The target is a predicted nucleotidyltransferase from Microvirga, possibly a single domain of it.

Target sequence: MKYEATILQNAVLKEAAAFGEKFQSLKTIAIFGSVARGEENPNSDIDIAFEWLKVEEIATKGLLADFQKAQAELEVWKSYLEQQFSRPVSLHLDHPYQLQKDAAEEAILAAIAASPLKIGKAVLAPTASVKSSGAQMLRPLLK

Starting minibinder sequence: MSKRKYRFILRVFAEFADEYRKMGDKEELKKVKELTKEYIKGFYEEYGDEAKDFIEEVKKAMN

Predicted structure:
């Protein structure tokens, strides 16, 4: 596939690919929103969504420490990107607790599958539509 | 860290505990319980009473 990435898209994908390779518990890092569509202005957020291994898989593979390190590094990484690209960064689905009936997660996963450009675990997801995703449903703590 | 992020991470740790109980992995269960205590402490230090009810729910889920 021949996709002509913008300079910003390519730079963000390379950063996300490098971050993703550090952690086995991360499956995919998706760049979406206006940057992924090539429609950004100088103040547009860089929108980043995460696809994690399922908790059962992380547990079975002995990846608790890997997962904990990834979680601890997310805020530092967000700040690093904000400085690197001189714009806000918004993290989405930055947890592996799988949600039922979350339309935002479904849209991100569909957009990952349709991605026109992938660098390692990082994918460009221009087809994702997530603006109305504020209502995530979490599984109850009690069994 | 935001209140939402603390709530998500603590829920995930409870799910890890459930998985390690199913597996019979007592060492990993101990590790996730220790991590949970650390995150509970941080949540309460940062948000106080706003975190209180959720922390009690997590403690029950962790046994």
């Amino acid at each position: 596939m021949k996709y002509e990435a913008t300079i910003l898209q390519n730079a963000v994908l390379k950063e996300a690919a490098a971050f993703g390779e550090k952690f086995q518990s991360l499956k995919t890092i998706a760049i979406f929103g206006s940057v992924a569509r090539g429609e950004e202005n100088p103040n547009s957020d860089i929108d980043i969504a995460f696809e994690w291994l399922k908790v059962e898989e992380i547990a079975t593979k002995g990846l608790l420490a890997d997962f904990q390190k990834a979680q601890a590094e997310l805020e530092v990484w967000k700040s690093y990107l904000e400085q690197q690209f001189s714009r806000p960064v918004s993290l989405h689905l930055d947890h592996p607790y799988q949600l039922q009936k979350d339309a935002a997660e479904e849209a991100i996963l569909a957009a990952i599958a349709a991605s026109p450009l992938k660098i390692g675990k990082a994918v460009l997801a221009p087809t994702a539509s997530v603006k109305s995703s504020g209502a995530q449903m979490l599984r109850p703590l009690l069994k | 860290m935001s209140k939402r992020k603390y709530r998500f991470i603590l829920r995930v740790f409870a799910e890890f505990a459930d998985e390690y109980r199913k597996m019979g992995d007592k060492e990993e269960l101990k590790k996730v319980k220790e991590l949970t205590k650390e995150y509970i402490k941080g949540f309460y230090e940062e948000y106080g009473d706003e975190a209180k009810d959720f922390i009690e729910e997590v403690k029950k889920a962790m046994n």

All structures and effects on binding described here are computed, not measured.

## Mutant 1

With p.Glu19Lys, predicted binding is much weaker. Glu19, on the binder's first helix, lies against the similarly charged Glu56 of the target. Lysine removes that apparent repulsion and also reaches target Ala59, but forms no salt bridge, and binder Val12 and Glu15 lose touch with target Tyr97. Those losses may outweigh the better charge match. The starting sequence remains the working design.

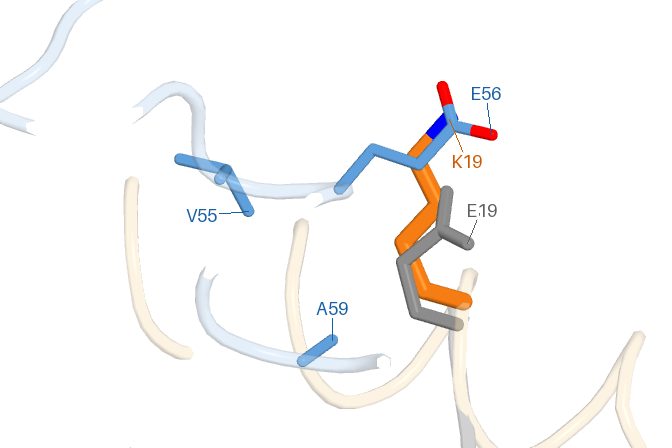
Close-up of p.Glu19Lys, with the old side chain gray, the new one orange and target Val55, Glu56 and Ala59 blue. Throughout, dashed lines are the polar contacts of just the one model drawn; the discussion ignores those that don't recur across predictions.

## Mutant 2

The pair p.Glu15Trp/p.Asp18Tyr ranks worse. On the first helix, Trp15 keeps the glutamate's contact with target Val55 and exchanges Tyr97 for Gln98, Leu99 and Leu138, while position 18 has no stable partner before or after. Binder Ile9 and Val12 separate from target Gln71 and Tyr97, respectively, so the bulky ring may win its contacts at the expense of existing ones.

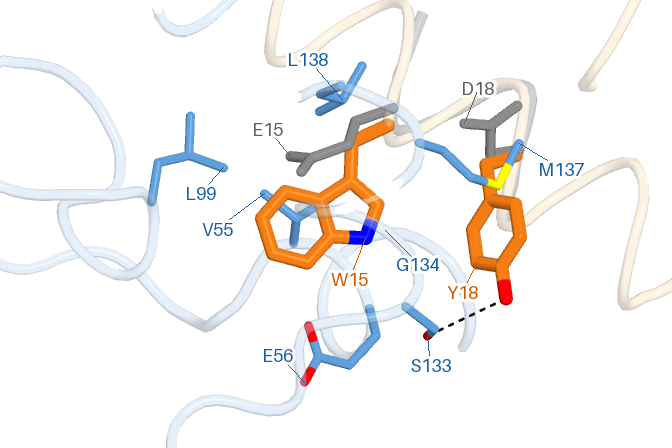
The replacements p.Glu15Trp/p.Asp18Tyr with target Val55, Leu99 and Leu138.

## Mutant 3

For p.Leu35Glu/p.Val58Pro, the result is a predicted loss. Leu35, on the second helix, rests against target Leu64 and Gln68, whereas glutamate retains only Gln68. Position 58 stays out of the interface, but proline could disrupt the binder's third helix. Either lost hydrophobic packing or a disturbed fold could be responsible.

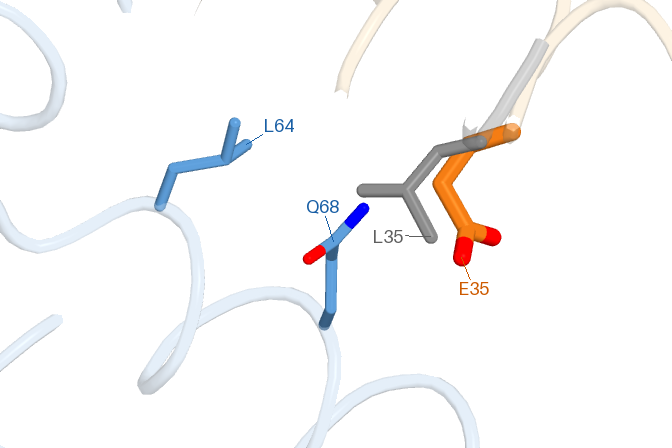
The replacement p.Leu35Glu beside target Leu64 and Gln68.

## Mutant 4

The single replacement p.Tyr20Ile ranks far worse. Tyr20, on the first helix, covers target Ala59. The mutant cannot be placed reliably on the target, so there are no new contacts to compare. A shorter, beta-branched side chain may be unable to fill the ring's space.

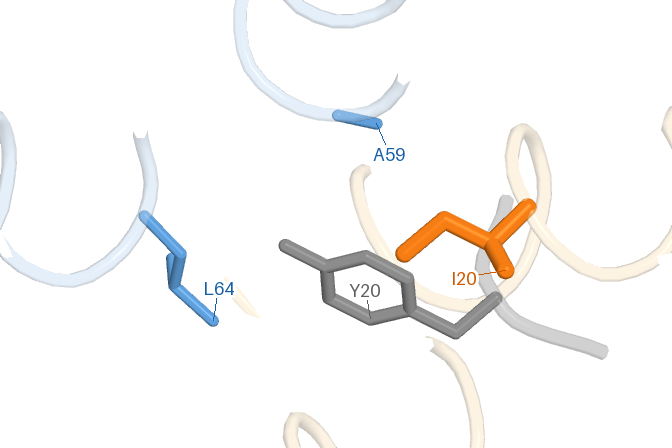
The replacement p.Tyr20Ile with target Ala59 and Leu64.

## Mutant 5

Combining p.Lys5Arg/p.Phe13Tyr/p.Glu34Asp gives a large predicted gain. Lys5, early in the first helix, forms a salt bridge with target Asp94. Arginine instead pairs with target Glu75, hydrogen-bonds to the side chain and backbone of Gln71, and lies along Leu74 and Leu93. Binder Tyr13 preserves the ring contact with target Phe67, and position 34 has no lasting contact in either form.

Arginine's guanidinium group can donate hydrogen bonds in several directions, making it the likeliest contributor, although it is not tested alone. All three replacements enter the working design.

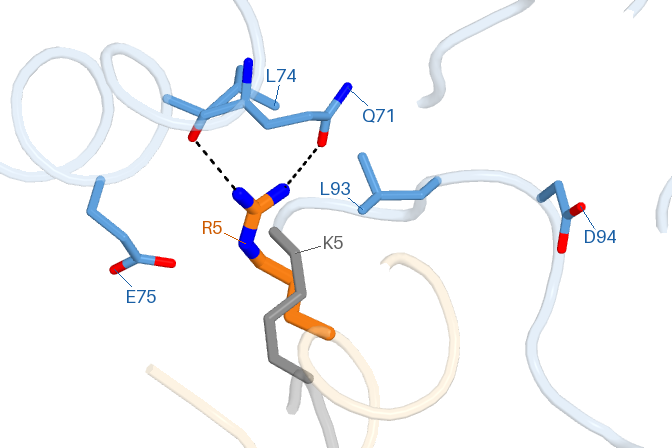
The replacement p.Lys5Arg among target Gln71, Leu74, Glu75, Leu93 and Asp94.

## Mutant 6

The mutant p.Met1Asn/p.Glu28Phe is predicted to bind far worse. The binder's N-terminal residue loses its faint contact with target Glu75, while Phe28 on the second helix settles against target Leu64, which glutamate only grazes. Binder Val32 loses that same leucine, Tyr13 leaves target Phe67, and Arg5 drops a hydrogen bond to target Gln71. The added ring may crowd an already occupied patch.

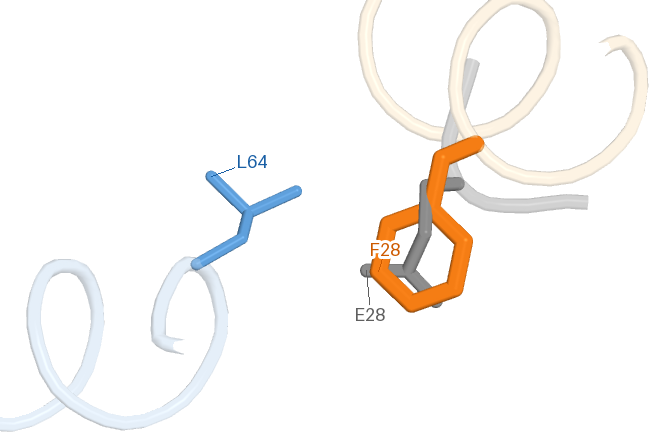
The replacement p.Glu28Phe next to target Leu64.

## Mutant 7

With p.Phe16Leu, predicted binding is stronger. Phe16, midway along the first helix, sits in a hydrophobic patch formed by target Val55, Ile58, Ala59, Leu64 and Phe67. Leucine keeps Val55, Ile58 and Ala59, and binder Tyr13 now reaches target Leu64. The smaller nonpolar side chain probably lets its neighbor fit more closely. Leu16 is carried forward.

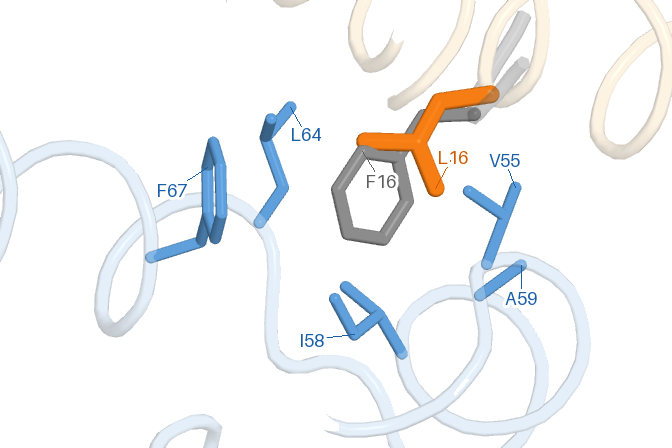
The replacement p.Phe16Leu amid target Val55, Ile58, Ala59, Leu64 and Phe67.

## Mutant 8

Introducing p.Phe8Tyr/p.Ile9Pro brings a predicted loss. In the working design, Phe8 contacts target Trp52 and Phe67. Tyrosine keeps these, adds Leu93, Asp94 and His95, and hydrogen-bonds to Gln98. Pro9 meets target Gln71 as isoleucine does, but binder Arg5 loses target Leu74, Leu93 and the Gln71 backbone. Proline may distort the first helix, masking any benefit from tyrosine.

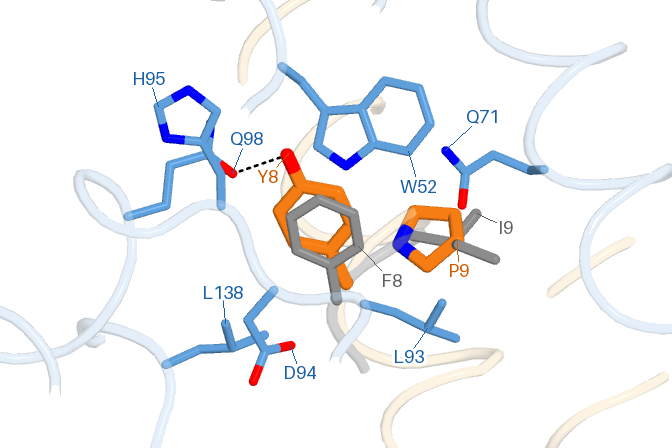
The replacements p.Phe8Tyr/p.Ile9Pro with target Trp52, Gln71, His95 and Gln98.

## Mutant 9

The first-helix combination p.Arg4Val/p.Phe8Asn/p.Glu15Phe ranks worse. Position 4 only skims the target either way. Asn8 touches target His95 in place of Trp52 and Phe67. Phe15 keeps target Val55 and adds Tyr97 and Leu99, but gives up glutamate's salt bridge to Arg139. The new packing may not repay the loss of that bridge and of the ring at position 8.

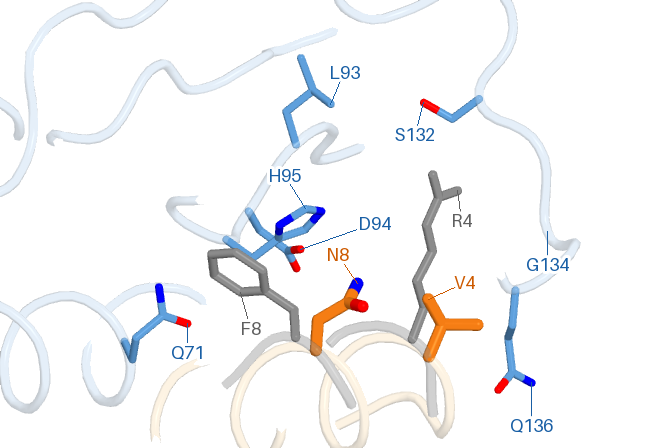
The replacements p.Arg4Val/p.Phe8Asn near target Asp94, His95, Gly134 and Gln136.

## Mutant 10

The mutant p.Glu28Asp/p.Ile40Ala is predicted to bind better. Both sites are on the second helix, and before and after, residue 28 just brushes target Leu64 while residue 40 has no stable partner. Elsewhere, binder Arg4 gains target His92 and a hydrogen bond to the Leu91 backbone. Binder Arg5 adds a salt bridge to target Asp94 while releasing Leu93 and the Gln71 backbone. Local contacts do not explain the gain, which may be indirect. Both replacements join the working design.

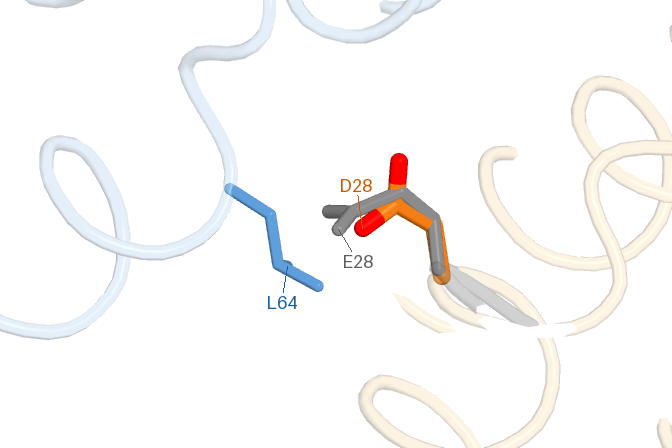
The replacement p.Glu28Asp beside target Leu64.

## Mutant 11

For p.Ile9Tyr/p.Leu35Arg, the predicted loss is large. Tyr9 keeps target Gln71 and adds Leu93, but Arg35 abandons target Leu64 and scarcely reaches Gln68. The binder shifts, pulling its Met1 from target Glu75 and its Arg4 from target Leu91 and His92. As with glutamate earlier, a charge at position 35 seems ill suited to the target's leucine, though the bulkier Tyr9 may also matter.

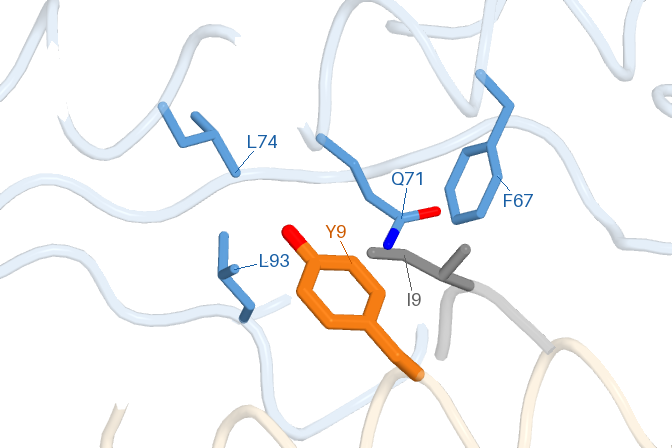
The replacement p.Ile9Tyr with target Phe67, Gln71, Leu74 and Leu93.

## Mutant 12

With p.Leu16Arg, predicted binding is far weaker. Binder Leu16 nestles against target Val55, Ile58 and Ala59, and with arginine no dependable bound arrangement emerges. A long, charged side chain probably cannot be buried in this nonpolar patch.

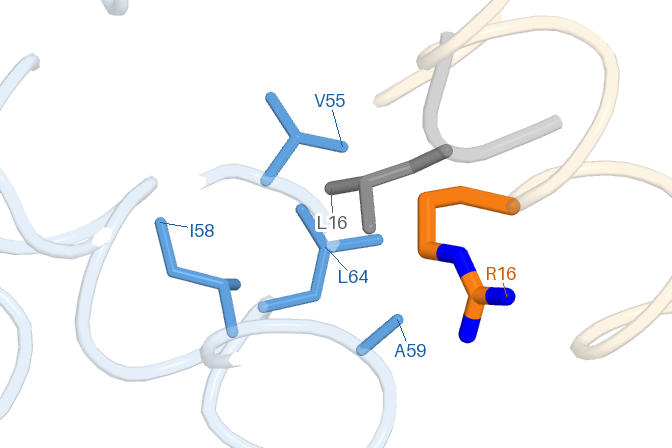
The replacement p.Leu16Arg with target Val55, Ile58, Ala59 and Leu64.

## Mutant 13

The pair p.Arg5Gln/p.Glu19Ile ranks worse. Gln5 rests on target Leu93, without arginine's salt bridges to Glu75 and Asp94 or its hydrogen bond to Gln71. Binder Met1 and Arg4 also lose contacts. Ile19 removes the like charge beside target Glu56 and adds Val55 and Ala59, apparently too little to offset the lost polar network.

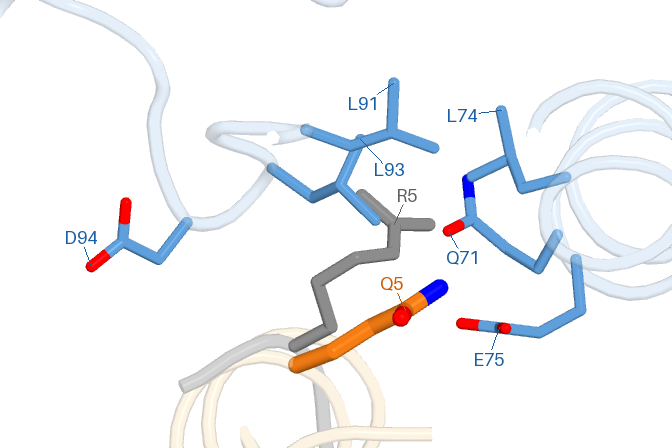
The replacement p.Arg5Gln among target Gln71, Glu75, Leu93 and Asp94.

## Mutant 14

Together, p.Ile9Thr/p.Arg11Asn/p.Leu16Ile produce a predicted loss. Along the first helix, Thr9 swaps packing against target Gln71 for a hydrogen bond, and Asn11 loses arginine's contacts with target Leu99 and Leu141. Ile16 keeps target Val55 and Ile58 but trades Ala59 for Leu64. Reduced reach at position 11 is a plausible cause, but the effects cannot be separated.

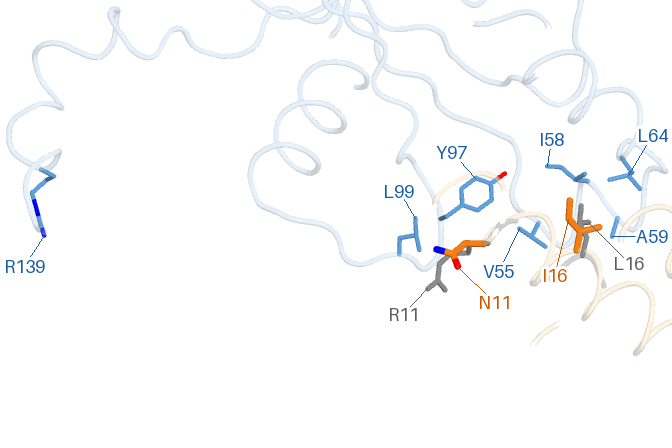
The replacements p.Arg11Asn/p.Leu16Ile with target Val55, Ile58, Ala59, Leu64 and Leu99.

## Mutant 15

The mutant p.Glu38Met is predicted to bind worse. Glu38, on the second helix, makes no persistent contact, and methionine only grazes target Gln68. Binder Phe8 and Arg11 pick up target His95 and Leu138, respectively. However, binder Phe8 and Val12 lose target Tyr97, and Arg4 loses its salt bridge to target Asp94. The contacts at position 38 do not explain these distant changes.

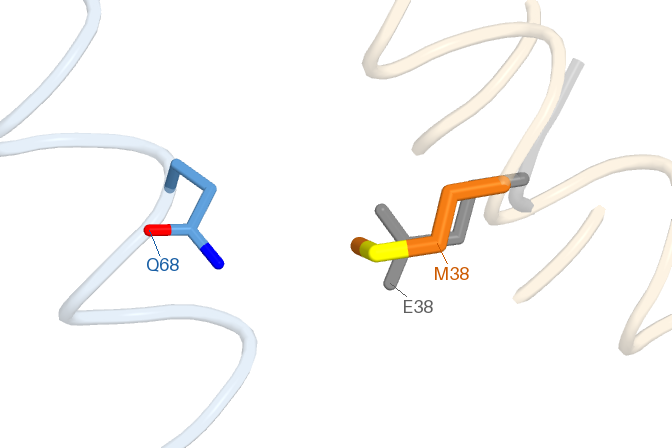
The replacement p.Glu38Met near target Gln68.

## Mutant 16

The combination p.Ile9Gln/p.Tyr13Phe/p.Asp28Lys ranks far worse. Gln9 leaves target Gln71 to hydrogen-bond with His95. Phe13 merely skims target Leu64 and Gln68, where tyrosine lies against Leu64 and Phe67, and residue 28 moves its glancing contact from target Leu64 to Gly62. Binder Met1 and Arg4 lose contacts too, suggesting a broad loosening that cannot be assigned to one replacement.

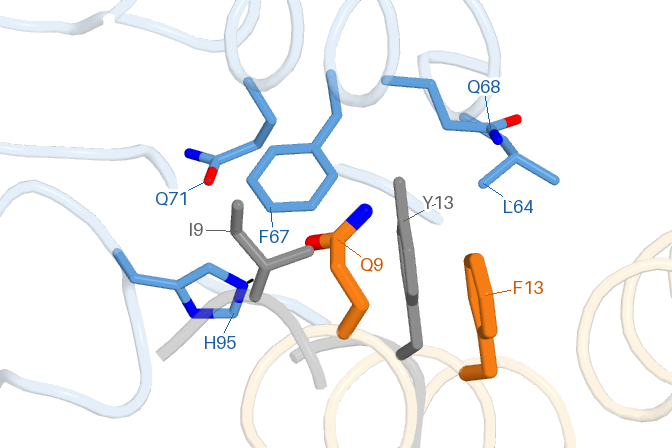
The replacements p.Ile9Gln/p.Tyr13Phe with target Leu64, Phe67, Gln71 and His95.

## Mutant 17

With p.Met1Ala/p.Arg4Gln, predicted binding is weaker. Ala1 loses methionine's contact with target Glu75. Gln4 only brushes target Gln136, giving up the Asp94 salt bridge, the His92 contact and the hydrogen bond to the Leu91 backbone. Arginine's charge and length probably matter here, though the shortened first residue may contribute.

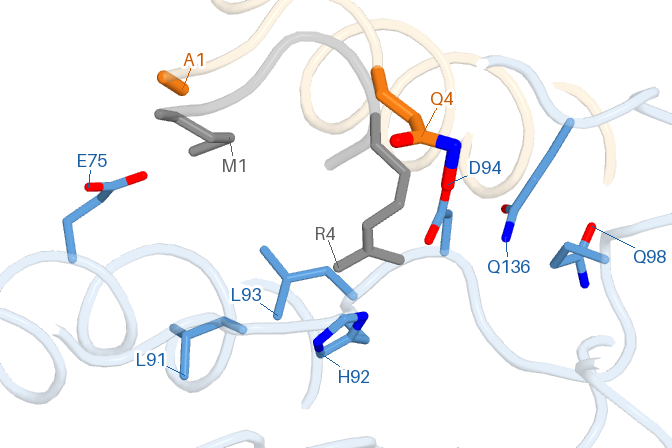
The replacements p.Met1Ala/p.Arg4Gln with target Glu75, Leu91, His92, Asp94 and Gln136.

## The resulting design

The best design is mutant 10, which carries p.Lys5Arg/p.Phe13Tyr/p.Phe16Leu/p.Glu28Asp/p.Glu34Asp/p.Ile40Ala. It ranks far better than the start, and its interface is predicted with confidence.

Final sequence: MSKRRYRFILRVYAELADEYRKMGDKEDLKKVKDLTKEYAKGFYEEYGDEAKDFIEEVKKAMN

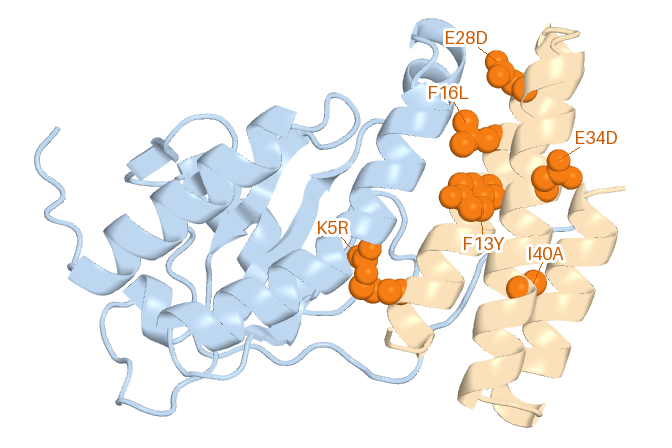
The whole final complex, with the target pale blue, the binder pale orange and side chains that differ from the start as orange spheres.

## What the target wants

The predictions favor a binder whose first helix joins a positively charged end to a hydrophobic face. Arginines at binder positions 4 and 5 both pair with target Asp94, and Arg5 also engages target Glu75 and Gln71. Binder Phe8, Val12 and Tyr13 gather around target Phe67, with Ile9 against target Gln71 and the long Arg11 reaching target Leu99 and Leu141. At binder position 16, a medium-sized nonpolar leucine is preferred to phenylalanine. Binder Tyr20 covers target Ala59, while Val32 and Leu35 supply nonpolar partners for target Leu64.

Single replacements argue against Arg16, Lys19, Ile20 and Met38 in the binder. Combined ones suggest, less firmly, avoiding prolines within helices, charge at position 35, and shorter neutral residues at positions 4, 5 and 11. Added contacts or relief of an apparent charge clash are not enough in themselves, and the predictions generally favor keeping the existing packing and the arginine network together.